Scientist: The target is an HTH hxlR-type domain-containing protein: MEHSENDTTMQECPGQLSLLMVRDIMQLLSGRWKMQIVVFLLNNGTTRFMDLQRGVSGISARVLSKDLQELEQSQLVLRKAKDPKLSIVDYELTSNGRDLEPVIKTMAAWGTNYFNK

The starting binder is a nanobody: EVQLLESGGGEVQPGGSLRLSCAASGFTVGNADMSWYRQAPGKQREWVSTILWTGSTYYAESVKGRFTISRDNAKNTLYLQMSSLRAEDTAVYYCAKMPVFIDDPSESDAVYWGQGTLVTVKP

Folding the sequences together gives this model.
């Protein structure tokens, strides 16, 4: 089947917009850890860096810092410096970040069915 | 910022009715699992009712048949309709947002809490 020559142009067709949105979503939440960070923050609210690292089992501090910076740049996470002199930093989801909850629940429901059969 | 603000508490005679409201901000009520809890004087906070994001509802045995949990997603508000009230229903009632994954609504801890609204059922 031929490729559309206008695939970079935003069309009024809902199917075309949905494919671009899926691409953008995948770029937004890319990597092994970002969804796990989001789920942890959904369940625990505002969390210190060290507690977040402890809660996302297996993540290194370097990777956590990088992924939090990317999530902050994407406006899904808010960084709150509690005491800059003591380097105490809290992280929490923004309203946009919290709106991922039904997406995650739907993915988990699908995954439960998929992996159990 | 997540905020939960309860209202609608007050004094009522036994057998009376009240409707509690919880105005939510910082998230969409319909996307979350939401609960009501209560704490009577000198007692531990206890679970009352949960509405899941799917719309499924659950109730503590002590309130089943008398209380109805509901929500209005357009107003971003959670409700608890209480009827056939008894003296033992006297408590501060709290609205709560639950974690993403809950197996048993009665056993889960909430992530965010409101400040509470007092319901007093007169003797």
């Amino acid at each position: 089947m031929e490729h559309s020559e206008n695939d970079t142009t935003m069309q009024e067709c809902p199917g075309q917009l949905s494919l671009l949105m899926v691409r953008d979503i995948m770029q937004l939440l890319s990597g092994r850890w970002k969804m796990q960070i989001v789920v942890f923050l959904l369940n625990n609210g505002t969390t210190r860096f060290m507690d977040l690292q402890r809660g996302v089992s297996g993540i290194s501090a370097r990777v956590l810092s990088k992924d939090l910076q990317e999530l902050e740049q994407s406006q899904l996470v808010l960084r709150k410096a509690k005491d800059p002199k003591l380097s105490i930093v809290d992280y929490e989801l923004t309203s946009n970040g919290r709106d991922l909850e039904p997406v995650i629940k739907t993915m988990a429901a699908w995954g439960t069915n998929y992996f159990n059969k | 910022e997540v905020q939960l603000l309860e209202s609608g508490g007050g004094e009522v005679q036994p057998g009376g009715s009240l409707r509690l409201s919880c105005a939510a901000s910082g998230f969409t009520v319909g996307n979350a699992d939401m609960s009501w809890y209560r704490q009577a004087p000198g007692k531990q906070r206890e679970w009352v009712s949960t509405i899941l994001w799917t719309g499924s509802t659950y109730y503590a045995e002590s309130v089943k048949g008398r209380f109805t949990i509901s929500r209005d997603n357009a107003k971003n508000t959670l409700y608890l309709q209480m009827s056939s009230l008894r003296a033992e229903d006297t408590a501060v009632y709290y609205c709560a947002k639950m974690p993403v994954f809950i197996d048993d609504p009665s056993e889960s801890d909430a992530v965010y809490w409101g400040q509470g609204t007092l319901v007093t059922v007169k003797p």

Where do they meet?

Colleague: Mostly on target helices, around Leu42 and Asn43 and from Arg98 to Ala108. The complexes are models, so structures and binding outcomes alike are computed, not measured. Numbering runs sequentially along each chain.

Scientist: Does changing the binder's aspartate 33 to leucine and tyrosine 112 to aspartate improve or worsen binding?

Colleague: Asp33 in CDR1 forms a salt bridge with target Lys105, and Tyr112 in CDR3 grazes target Gly45. The pair greatly worsens predicted binding, leaving no reliable pose. Losing the bridge may matter, but neither substitution is isolated.

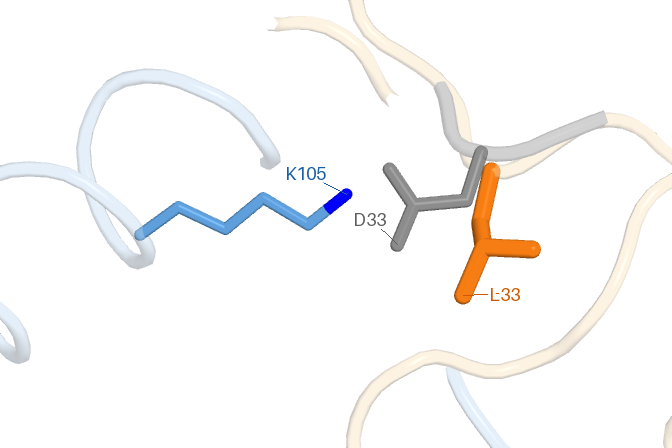
Aspartate 33 to leucine, overlaid on the earlier pose near target Lys105, with the old side chain gray, the new orange and the target blue. Only one of the repeated predictions is pictured each time, with dashes for its possible hydrogen bonds; only those that persist from model to model count as bonds in the text.

Scientist: Should phenylalanine 101 to alanine be avoided?

Colleague: This CDR3 ring rests against target Ile104, Lys105 and Ala108. Yes, predicted binding drops sharply, and the mutant cannot be placed with confidence. A methyl group probably covers too little of that nonpolar patch.

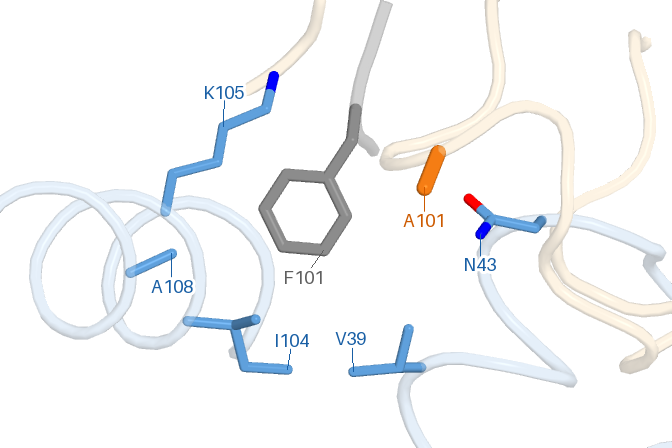
Phenylalanine 101 to alanine, overlaid near target Ile104, Lys105 and Ala108.

Scientist: Is binding lower or higher after asparagine 31 to valine with aspartate 33 to asparagine?

Colleague: In CDR1, Asn31 touches target Pro102 while Asp33 pairs with Lys105. Predicted binding is far lower, with no dependable pose. Asparagine keeps aspartate's shape without its charge, which again suggests the bridge matters, though Val31 may contribute.

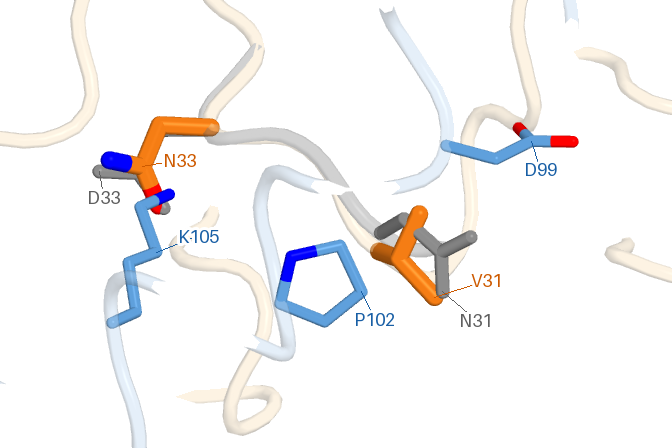
Asparagine 31 to valine and aspartate 33 to asparagine, overlaid near target Pro102 and Lys105.

Scientist: Does aspartate 33 to lysine with valine 100 to asparagine help or hurt?

Colleague: Asp33 has its bridge, and Val100 in CDR3 nestles among target Leu42, Asn43, Glu101 and Lys105. The pair hurts predicted binding badly, and no clear pose emerges. Lys33 could repel target Lys105, and polar Asn100 may be costly to bury.

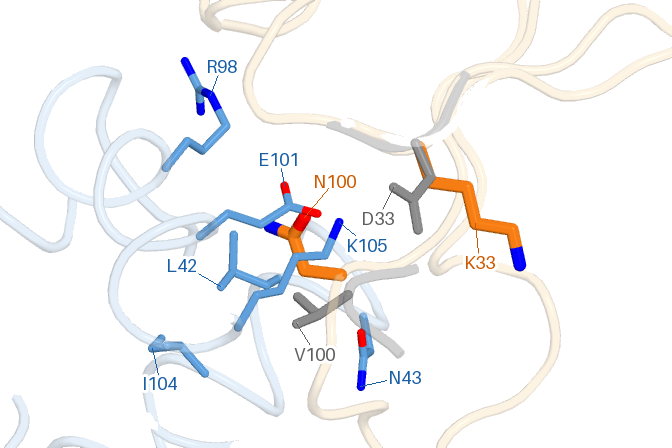
Aspartate 33 to lysine and valine 100 to asparagine, overlaid near target Leu42, Glu101 and Lys105.

Scientist: Should glutamate 107 to alanine be avoided?

Colleague: Glu107 in CDR3 has no lasting target contact. No, it boosts predicted binding, making this the best design so far. Alanine has no lasting contact either, so the contacts don't explain the gain.

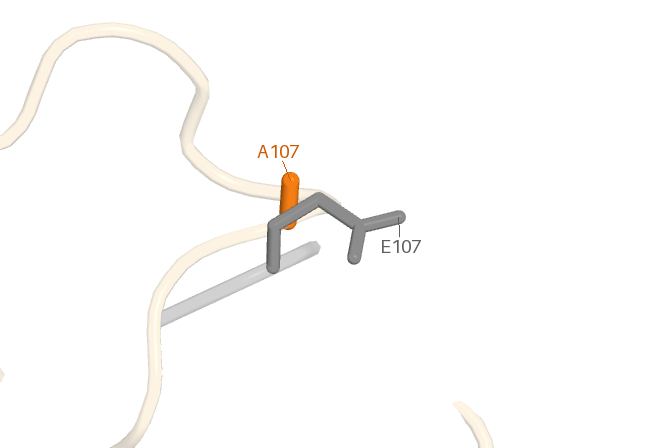
Glutamate 107 to alanine, with no target residue near enough to draw.

Scientist: With Ala107 kept, is binding lower or higher after tryptophan 53 to aspartate?

Colleague: Trp53 in CDR2 lies across target Pro102, Lys105 and Thr106. Computed binding is much lower, without a trustworthy pose. A small charged group presumably cannot replace that broad ring.

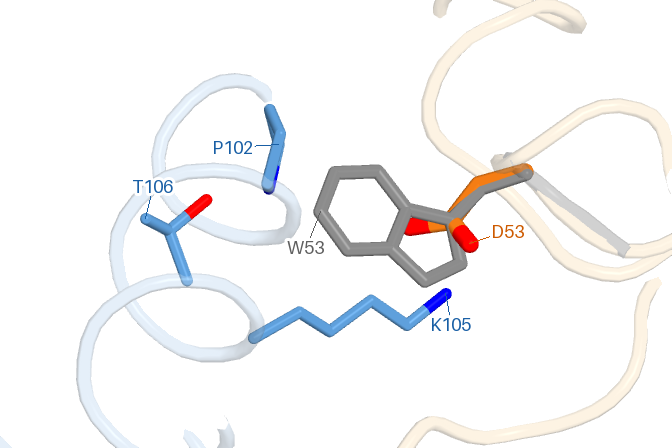
Tryptophan 53 to aspartate, overlaid near target Pro102, Lys105 and Thr106.

Scientist: Does phenylalanine 101 to lysine improve or worsen binding?

Colleague: The ring now touches target Val39 as well as Ile104, Lys105 and Ala108. Lysine severely worsens predicted binding and leaves the placement uncertain. A positive charge probably suits neither the nonpolar patch nor Lys105.

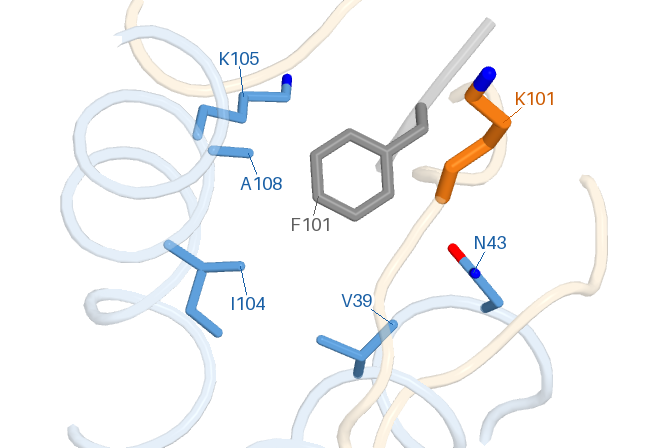
Phenylalanine 101 to lysine, overlaid near target Val39, Ile104, Lys105 and Ala108.

Scientist: Should valine 100 to leucine be avoided?

Colleague: Val100 sits against target Leu42, Asn43, Glu101 and Lys105, with a backbone hydrogen bond to Asn43. Yes, predicted binding drops. Leucine keeps those contacts and adds Val39, but binder Phe101 loses target Ile104, and binder Trp53 loses Thr106. The extra bulk may shift the fit.

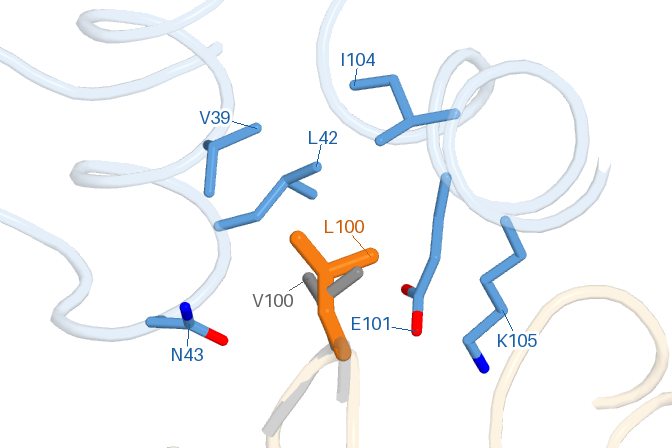
Valine 100 to leucine, with target Val39, Leu42, Asn43 and Glu101.

Scientist: Is binding lower or higher after glycine 26 to tyrosine with tyrosine 112 to phenylalanine?

Colleague: Gly26 in CDR1 makes a backbone hydrogen bond to target Arg98, and Tyr112 only brushes target Leu42 and Gly45. Predicted binding is far higher, so both are kept. Tyr26 retains the bond, and Phe112 settles against Gly45. Binder Glu1 and Val100 gain hydrogen bonds to target Thr46 and Lys105, respectively, though Val100 loses its packing against Asn43. Dropping the hydroxyl at 112 may allow a closer fit, but neither substitution can take sole credit.

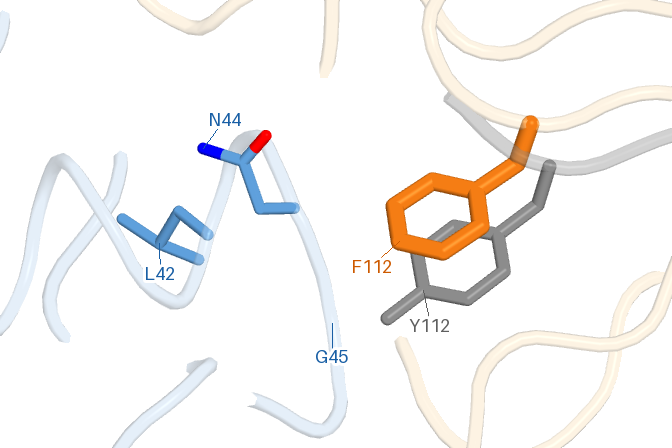
Tyrosine 112 to phenylalanine, with target Leu42, Asn44 and Gly45.

Scientist: Can you tell me whether lysine 97 to methionine improves or worsens binding?

Colleague: Lys97 in CDR3 forms a salt bridge with target Glu101. Methionine worsens modelled binding. It merely skims target Leu42 and Arg98, and binder Tyr26, Val100 and Phe101 lose contacts too. Similar length apparently cannot replace the charge.

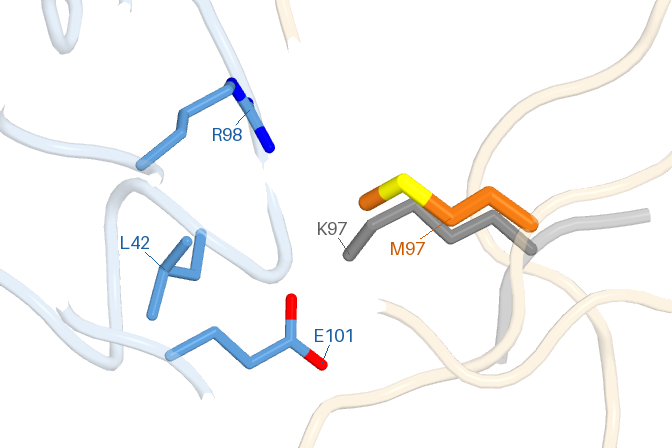
Lysine 97 to methionine, with target Leu42, Arg98 and Glu101.

Scientist: Should phenylalanine 101 to tyrosine be avoided?

Colleague: Phe101 covers target Val39, Ile104, Lys105 and Ala108. Yes, predicted binding falls steeply. Tyrosine keeps only Ala108, perhaps because the patch cannot accommodate its hydroxyl.

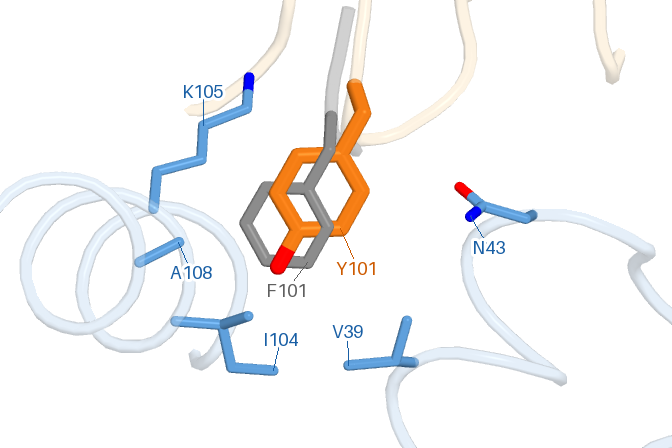
Phenylalanine 101 to tyrosine, with target Val39, Ile104, Lys105 and Ala108.

Scientist: Is binding lower or higher after tyrosine 26 to asparagine with tryptophan 53 to leucine?

Colleague: Tyr26 has its backbone bond to target Arg98, and Trp53 spans target Pro102, Lys105 and Thr106. Predicted binding is lower. Asn26 keeps the bond, while Leu53 reaches Pro102 and Lys105 but misses Thr106. Losing either ring could be responsible.

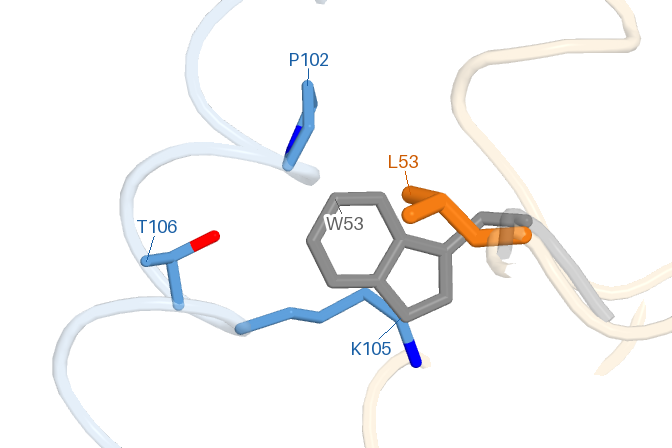
Tryptophan 53 to leucine, with target Pro102, Lys105 and Thr106.

Scientist: Does tyrosine 26 to phenylalanine improve or worsen binding?

Colleague: Tyr26 holds target Arg98 by that backbone bond. The substitution does neither; it looks neutral in the prediction. The bond persists, and the hydroxyl seems dispensable. The best design so far keeps tyrosine.

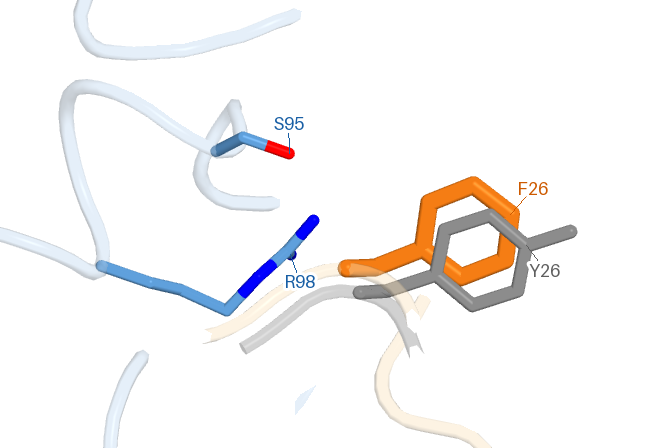
Tyrosine 26 to phenylalanine, with target Ser95 and Arg98.

Scientist: Should tryptophan 53 to glutamine be avoided?

Colleague: Trp53 still covers target Pro102, Lys105 and Thr106. Yes, expected binding drops heavily. Glutamine touches only Pro102, suggesting this surface needs a large, mostly nonpolar partner.

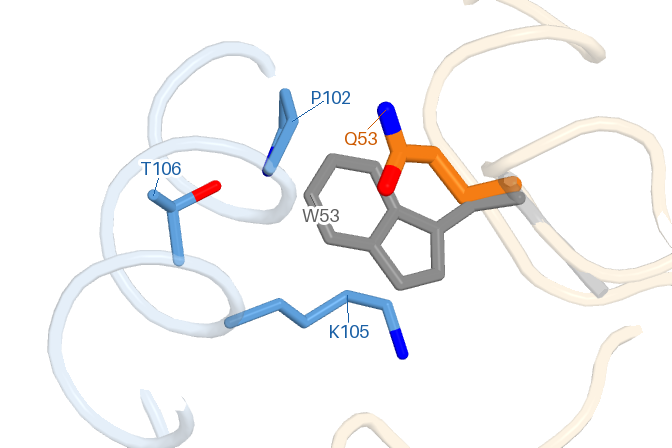
Tryptophan 53 to glutamine, with target Pro102, Lys105 and Thr106.

Scientist: Is binding lower or higher after lysine 97 to tyrosine?

Colleague: Lys97 pairs with target Glu101. Predicted binding is far lower, and the mutant has no convincing pose. Like methionine, tyrosine removes the charge, and its rigid ring may also crowd the site.

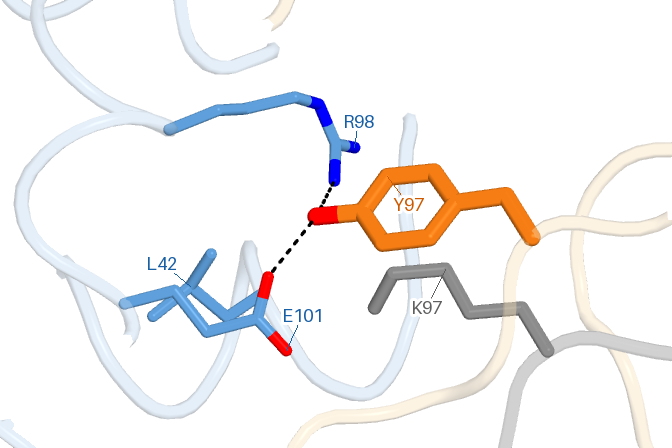
Lysine 97 to tyrosine, overlaid near target Leu42, Arg98 and Glu101.

Scientist: Does phenylalanine 27 to lysine improve or worsen binding?

Colleague: Phe27 in CDR1 leans on target Arg98. Lysine improves predicted binding and is kept. It forms a salt bridge with target Asp99, which also gains a hydrogen bond from binder Asn31. Binder Tyr26 trades its backbone bond for packing against Arg98. The new charge pair probably explains the gain.

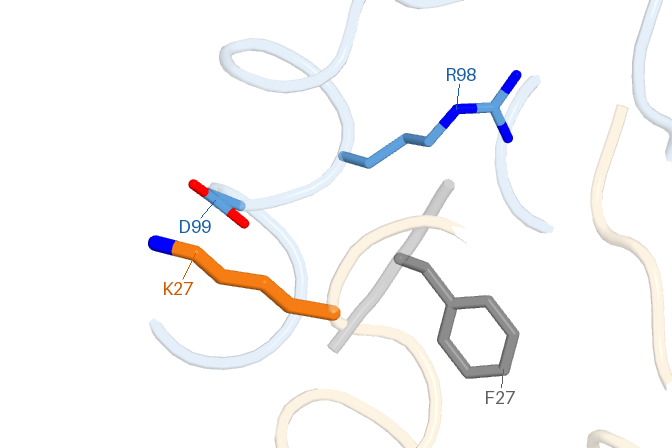
Phenylalanine 27 to lysine, with target Arg98 and Asp99.

Scientist: Which design is best overall?

Colleague: The one carrying Tyr26, Lys27, Ala107 and Phe112, which has a confidently modelled interface and far better predicted binding than the start: EVQLLESGGGEVQPGGSLRLSCAASYKTVGNADMSWYRQAPGKQREWVSTILWTGSTYYAESVKGRFTISRDNAKNTLYLQMSSLRAEDTAVYYCAKMPVFIDDPSASDAVFWGQGTLVTVKP

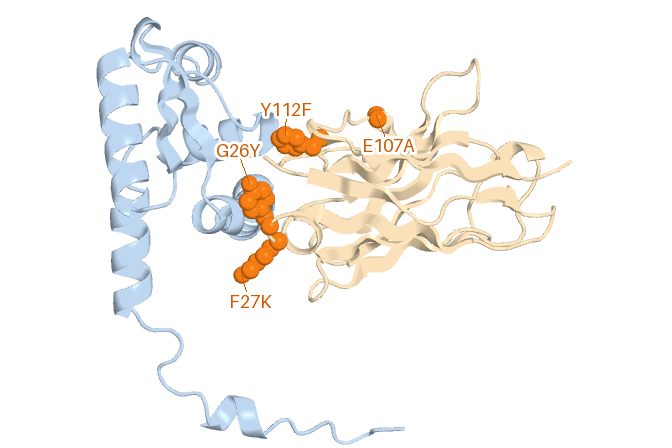
The final complex, with the target pale blue, the binder pale orange and the substituted side chains as orange spheres.

Scientist: What does this target want from a binder?

Colleague: The predictions favor a closely fitted nonpolar center: compact Val100 against target Leu42, Phe101 against Val39, Ile104 and Ala108, and broad Trp53 over Pro102 and Lys105. Around it they favor complementary charges, with binder Lys97 facing target Glu101, Lys27 facing Asp99, and probably Asp33 facing Lys105, though Asp33 is never changed alone. They also favor tyrosine or phenylalanine at binder position 26 together with Phe112, and alanine at 107 for unclear reasons. They argue against breaking the salt bridges or putting small or polar side chains in place of the central rings. Even conservative substitutions, such as leucine at 100 or tyrosine at 101, weaken predicted binding.